Scientist: The target is an archaeal DUF4143 domain-containing protein, possibly just one domain of it, and the binder is a 65-residue minibinder.

Target: MQWRKILVDDYLSLILFKDIVHTFKIKDPALLEKLVRETAKFSTQRFSYVSLSNRMEANRETIKLYIYYLSASMLVFISDVYSKNKKARERAEKKIYFWEEGMRRALTLDEDEAMSVENITAWHLIKEGFSKKVFFESFYWKNGYEVDFVLETDILLPVEVKYREKPYEIKGMLDFADKFSVKRGIVVTKDTIDEKTFDINGKKVKILFIPAWLFLLAI

Starting binder: SKFELLRFLLFYALYPFIFGDDDDDDDDDDDDDFSGNSHFLKLFKKFYDFFAGPGFKELFKDFLR

Structure prediction before any mutation:
Amino acid sequence: MQWRKILVDDYLSLILFKDIVHTFKIKDPALLEKLVRETAKFSTQRFSYVSLSNRMEANRETIKLYIYYLSASMLVFISDVYSKNKKARERAEKKIYFWEEGMRRALTLDEDEAMSVENITAWHLIKEGFSKKVFFESFYWKNGYEVDFVLETDILLPVEVKYREKPYEIKGMLDFADKFSVKRGIVVTKDTIDEKTFDINGKKVKILFIPAWLFLLAI
Amino acid sequence: SKFELLRFLLFYALYPFIFGDDDDDDDDDDDDDFSGNSHFLKLFKKFYDFFAGPGFKELFKDFLR
């Protein structure tokens, strides 16, 4: 509680928040602060600007603009749904991640390890490690089940975070692999180091199960 | 640094899994029928065995934060 309160009160209000308010000439700083705190609560989960603006009881265009400012300030970043239809991507729900997981944890009461690992993995894939070595676009995918990350370059690479002792329940991964005929996927785990080949409708899919510490070190 | 060299070596071990061609395991007609012990996984296990020790746990804590 104590270190988190100091981080939130001092860093957000005195340094980062003032910079954002000044740079973008924010007319409603109180709304911006509420939005940052609300964003931390649903980080790693899907949201729409419509549902968010209703929850915040605020103008939708203002919410959309403030989220853009937070993204431009490198506090958060957005992940779109994987779809070959660009208009469908634009209309679909988004996912939001924090640049610094410590900031997300300081703003929320929950200490969900799986959410923390997903956010850290998102940053290392999209913003820092892997993205500095390989050009790709990054998305999430959902069709009943969800895949946390879909990396598109010449190939499609699904990456799922299953940060628990038994990570083999991977219906979203297999569903994605079947639908898009991909041959490989990565499951980021708590402790499991394994490689398994699955047969889905006559198609072979090789899945690497790799602990987060090792995966993040490698990328 | 030695840390950066380790990271590059791990990336080069991971890269063929991600971007490797279709010449997959069934070309070998291998009787090893062991699930998932590919060249890449064997290499990772070698690195883990070689570098496994008290210092690795401290190194890994930084990546989980």

What is the site like?

Colleague: It spans helices, strands and loops, mostly in the target's C-terminal half. The starting binder has no reliable placement there. All the structures and binding outcomes here are computed, not measured.

Scientist: With that binder as the reference, what does G20S do in its loop?

Colleague: G20 has no defined contacts. Predicted binding is about the same, and the design still has no settled pose, so the reference stays.

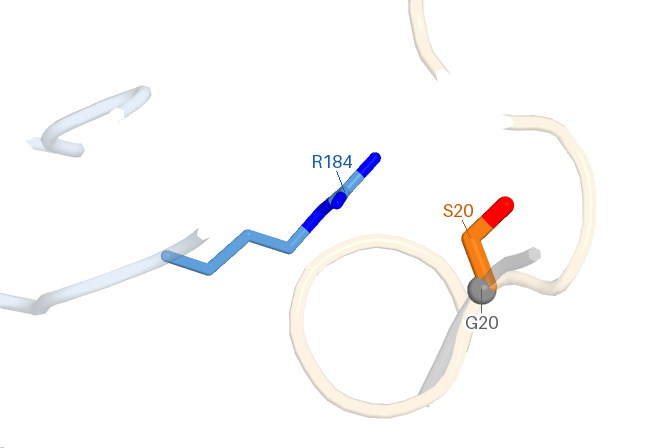
G20S near target R184, with the old side chain gray, the new one orange and target residues blue. In every panel, a dashed line is a polar contact in that particular model; the text goes by what most predictions agree on, which may be fewer bonds.

Scientist: And F17W, in helix 1?

Colleague: F17 likewise has no defined partners. The edit is expected to enhance affinity, and this design becomes the reference. The binder now docks, with W17 against target R184, I186, K206, I207 and L208, hydrogen bonding to E195 and making a backbone hydrogen bond with R184. Tryptophan probably suits this patch because it combines a broad ring with a hydrogen-bond donor that phenylalanine lacks.

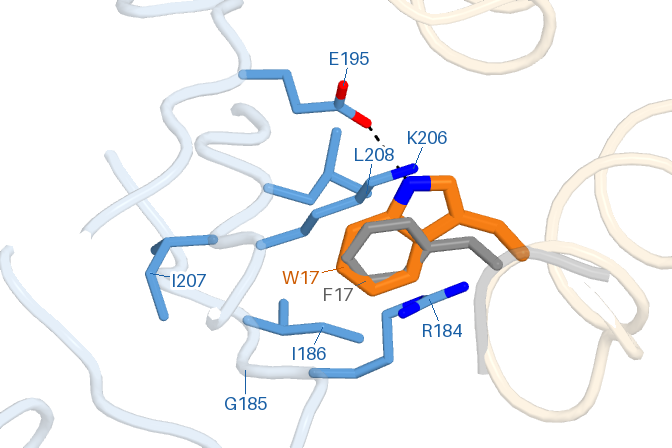
F17W with target R184, I186, E195, K206, I207 and L208.

Scientist: What about L41I with F44K, in helix 2?

Colleague: L41 rests on target I193, D194 and E195, and F44 on L214. The design is predicted to bind worse, and its pose becomes uncertain. Lysine brings charge to a hydrophobic contact and isoleucine changes the branching, so either could be responsible.

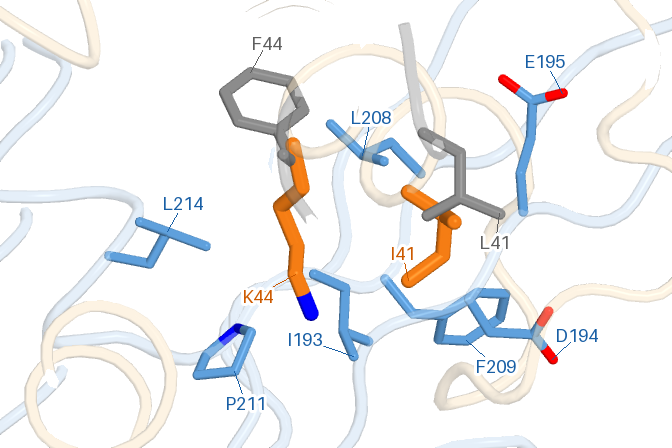
L41I and F44K overlaid on the reference pose, near target I193, D194, E195 and L214.

Scientist: How does L10I fare?

Colleague: L10, in helix 1, lies against target L214, L217 and A218. The design is inferior by the score and has no dependable pose. Isoleucine is similarly greasy, but branching next to the backbone may spoil the fit or weaken the helix.

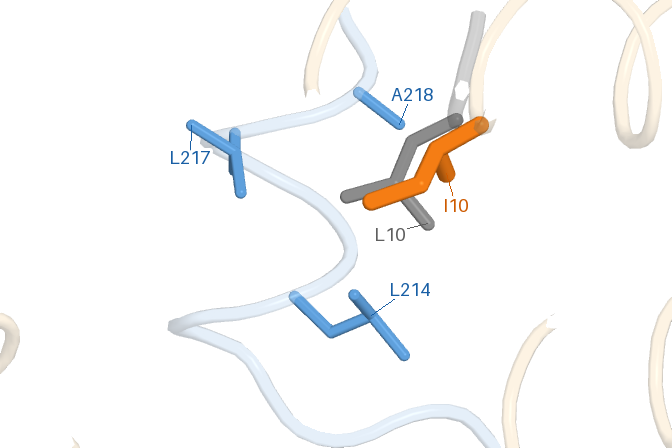
L10I with target L214, L217 and A218.

Scientist: And R7W, a turn earlier?

Colleague: R7 touches target L217 and hydrogen bonds to its backbone, while sitting near the similarly charged K133. The edit is expected to reduce affinity sharply. No clear pose remains, suggesting that arginine's reach and hydrogen bond matter more than any repulsion.

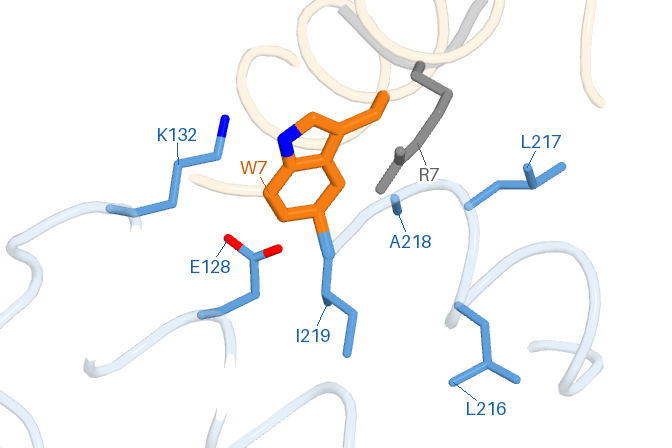
R7W with target E128, K132, L216 and L217.

Scientist: What happens with F11H?

Colleague: F11, also in helix 1, contacts target F130 and K133. The design is predicted to bind worse and no longer docks reliably. The smaller, more polar ring probably covers that surface less well.

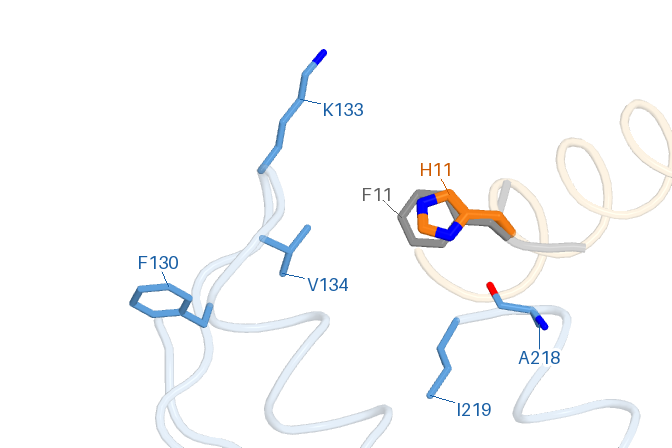
F11H with target F130, K133 and V134.

Scientist: How about L14M together with S38W?

Colleague: L14, in helix 1, touches target F215. S38, in the loop, hydrogen bonds to E195 through backbone and side chain. The pair is inferior by the score, leaving the placement unresolved. Losing serine's hydroxyl is a plausible cause, but methionine's share can't be separated.

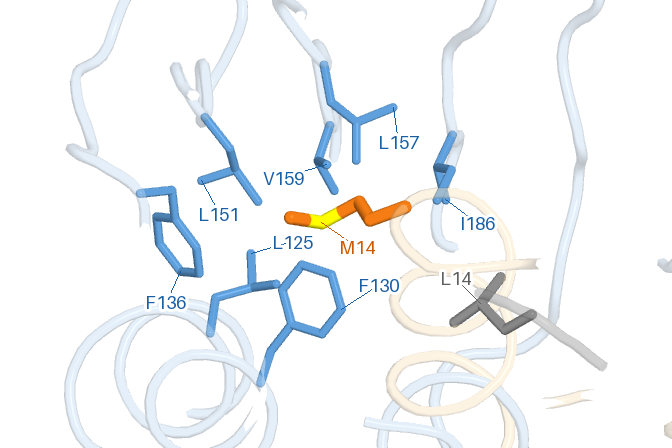
L14M overlaid on the reference pose, near target L125, F130, L157 and I186.

Scientist: And F11Q?

Colleague: This also replaces the ring on target F130 and K133. It is expected to reduce affinity, and the pose is again uncertain. Like histidine, glutamine may give up hydrophobic contact without finding a compensating partner.

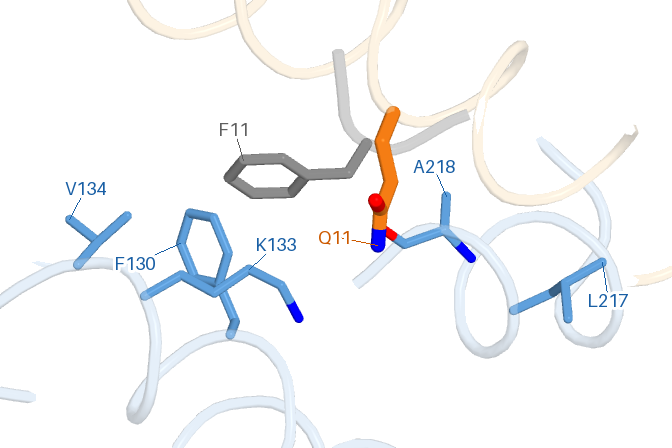
F11Q with target F130, K133 and V134.

Scientist: What does L41F do?

Colleague: L41 is the residue on target I193, D194 and E195. This design is predicted to bind better and takes over as the reference. F41 keeps those neighbours and also reaches L208, so the larger ring probably fills space that leucine leaves open.

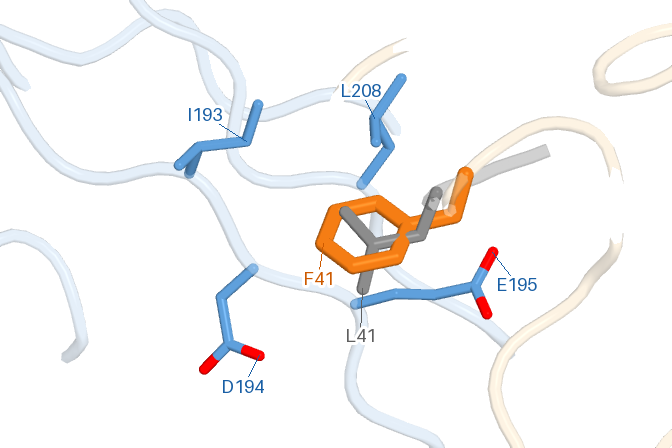
L41F with target I193, D194, E195 and L208.

Scientist: What about F3I with F44L?

Colleague: F3, in helix 1, touches target L217, and F44 touches L214. The design is superior by the score, so both edits enter the reference. I3 only grazes L217, while L44 meets I193, I210 and L214. Binder W17, I18 and F19 lose contact with target I207, I186 and V134, respectively. Leucine may nestle better among those aliphatic side chains, though neither edit can be credited alone.

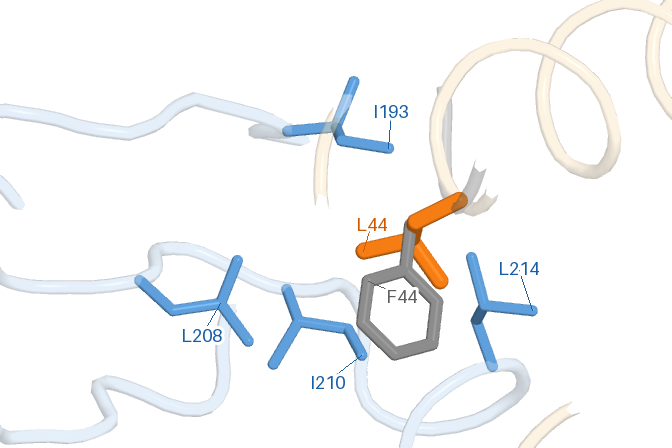
F44L with target I193, L208, I210 and L214.

Scientist: And F11R with F63Y?

Colleague: F11 now lies on target F130, K133 and V134, while F63, in helix 3, has no lasting contact. Predicted binding is essentially unchanged, and the reference stays. R11 forms a salt bridge with target E128 and a hydrogen bond to the I219 backbone, and Y63 touches I120. Arginine's new partners may offset the lost ring, although histidine and glutamine were placed in an earlier reference, so the comparison is loose.

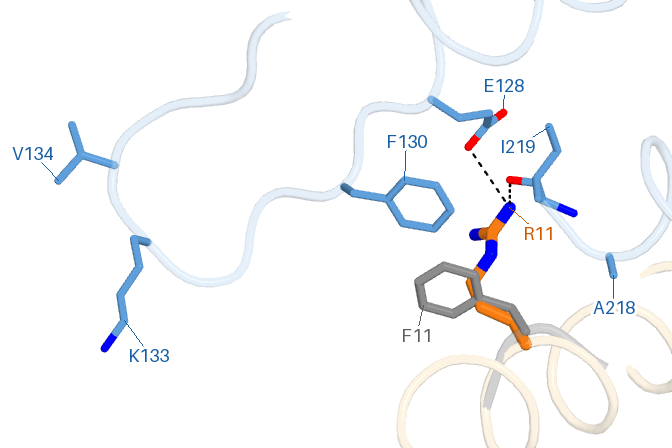
F11R with target E128, F130, K133, V134 and I219.

Scientist: What does F63Y do alone?

Colleague: F63 has no regular partner to lose. The design is level by the score and isn't kept. Y63 finds no consistent contact either, which suggests that the F11R beside it in the previous design is also roughly neutral.

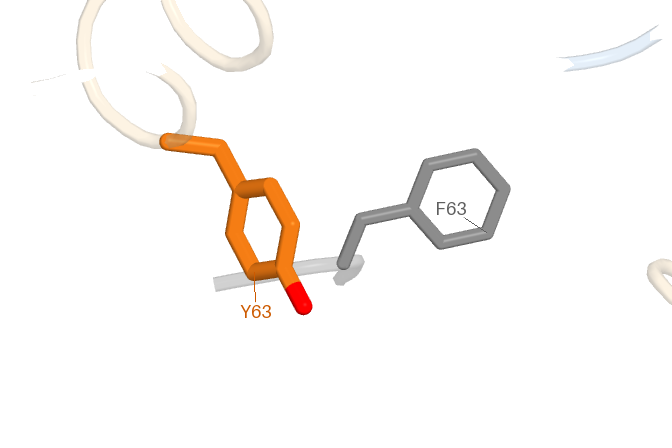
F63Y, with the old binder overlaid on the new pose and no target residue close enough to draw.

Scientist: How about L14F with F51Q?

Colleague: L14 now just brushes target A218 and I219, and F51, in helix 2, rests on W213. The design is predicted to bind far worse, with no trustworthy pose. Glutamine removes an aromatic contact, and phenylalanine may crowd position 14. Either or both could matter.

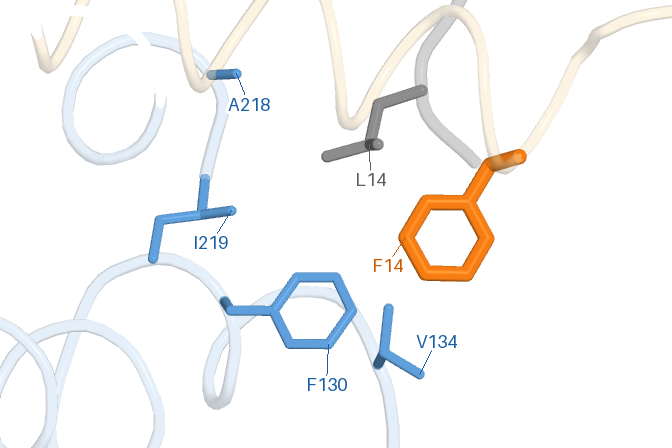
L14F overlaid on the reference pose, near target F130, V134, A218 and I219.

Scientist: And P54N?

Colleague: P54, at the end of helix 2, makes no persistent contact with the target. The edit is expected to enhance affinity greatly, giving a new reference. N54 makes none either, but binder F51 and F56 gain target L217, and W17 regains I207. Binder R7 loses a hydrogen bond to the target L216 backbone, and K45 leaves I193. The effect looks indirect: removing proline's constraint may let helices 2 and 3 settle better.

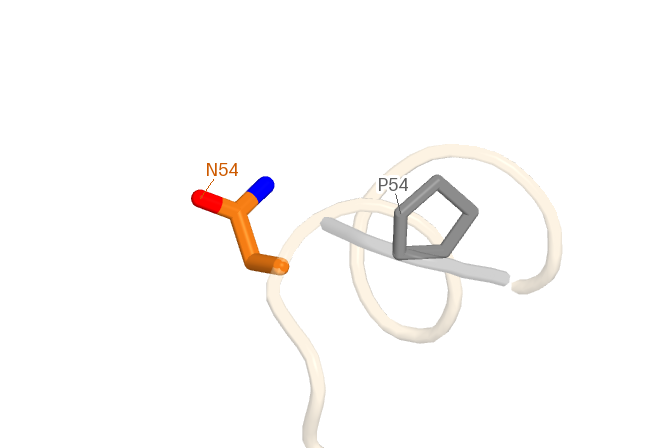
P54N, with the old binder overlaid on the new pose and no target residue close enough to draw.

Scientist: What about K61L with F63Y, in helix 3?

Colleague: K61 forms a salt bridge with target D191, and F63 now contacts I120. Predicted affinity is about unchanged, so the reference holds. L61 skims target Y163, Y63 stays on I120, and binder F60 loses V117. The salt bridge appears dispensable in this combination.

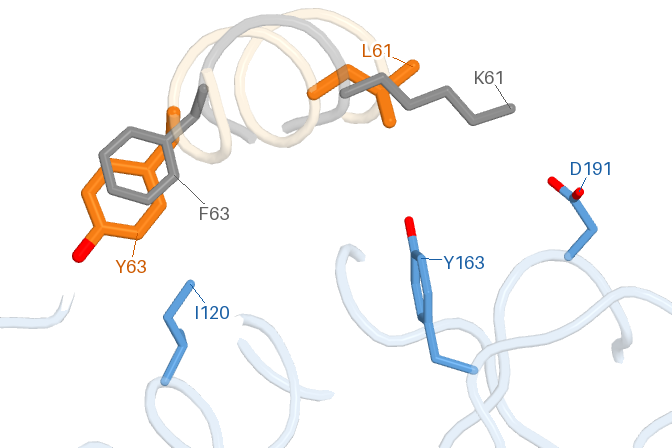
K61L and F63Y with target I120, Y163 and D191.

Scientist: And F63Y alone on this reference?

Colleague: F63 starts on target I120. This time the design is inferior by the score. Y63 keeps I120, but binder W17 loses I207 and the K61 salt bridge goes, while R7 and K45 regain their earlier contacts. The contacts don't clearly explain the drop, since the other designs with this edit hold level.

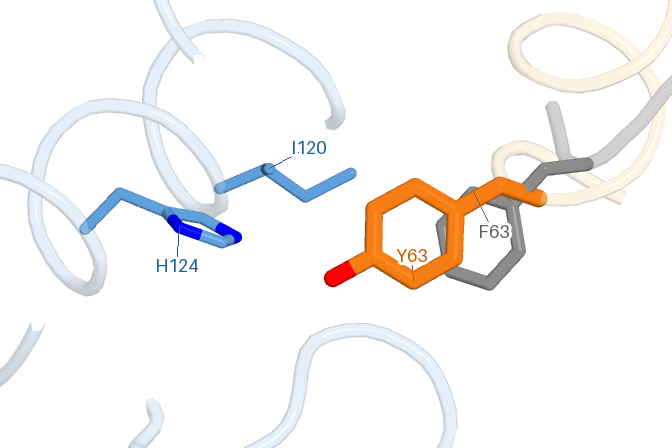
F63Y with target I120 and H124.

Scientist: What does F56W do?

Colleague: F56, in helix 3, sits against target W213 and L217. The design is predicted to bind worse. W56 keeps no stable contact, and binder W17 loses I207, although K45 picks up I193. The larger ring probably doesn't fit where phenylalanine does.

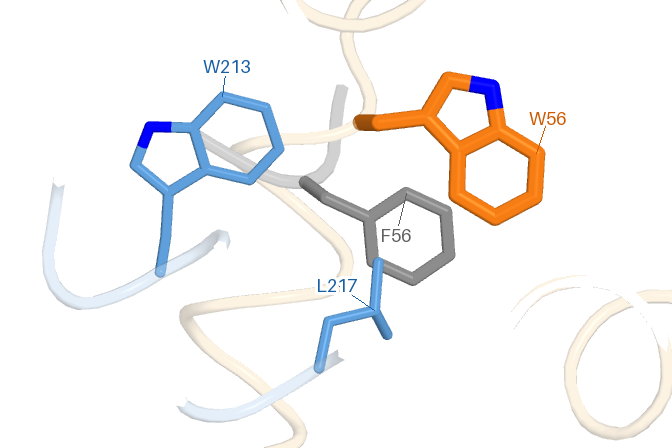
F56W with target W213 and L217.

Scientist: Which design is best overall?

Colleague: The one carrying F3I, F17W, L41F, F44L and P54N. It is predicted to bind far better than the start, with a confidently modelled interface.

Its sequence is: SKIELLRFLLFYALYPWIFGDDDDDDDDDDDDDFSGNSHFFKLLKKFYDFFAGNGFKELFKDFLR

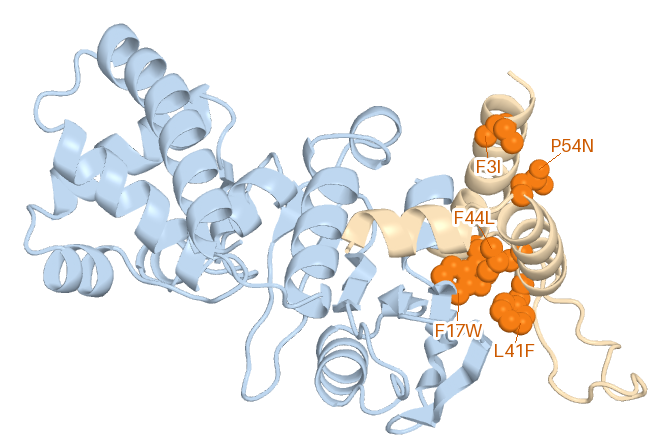
The whole final complex, with the target pale blue, the binder pale orange and side chains that differ from the start as orange spheres.

Scientist: So what does this target want from a binder?

Colleague: The predictions favor a broad hydrophobic face with a few polar anchors. They favor tryptophan at binder position 17, against the target's strands and bonded to E195, with phenylalanine at 41 reaching L208. Leucine suits 10, beside target A218, and appears to suit 44, among I193, I210 and L214. Binder Y48, F51, F56 and F60 gather around target W213, while F11 covers F130, though arginine seems tolerated at 11.

The modelled polar anchors include binder R7 to the target L217 backbone and S38 to E195. Away from the contact surface, asparagine is favored over proline at 54.

The predictions argue against tryptophan at 7 or 56, isoleucine at 10, and histidine or glutamine at 11, and tyrosine at 63 offers no gain. Lysine at 44, tryptophan at 38 and glutamine at 51 are also suspect, though each appears only alongside another edit.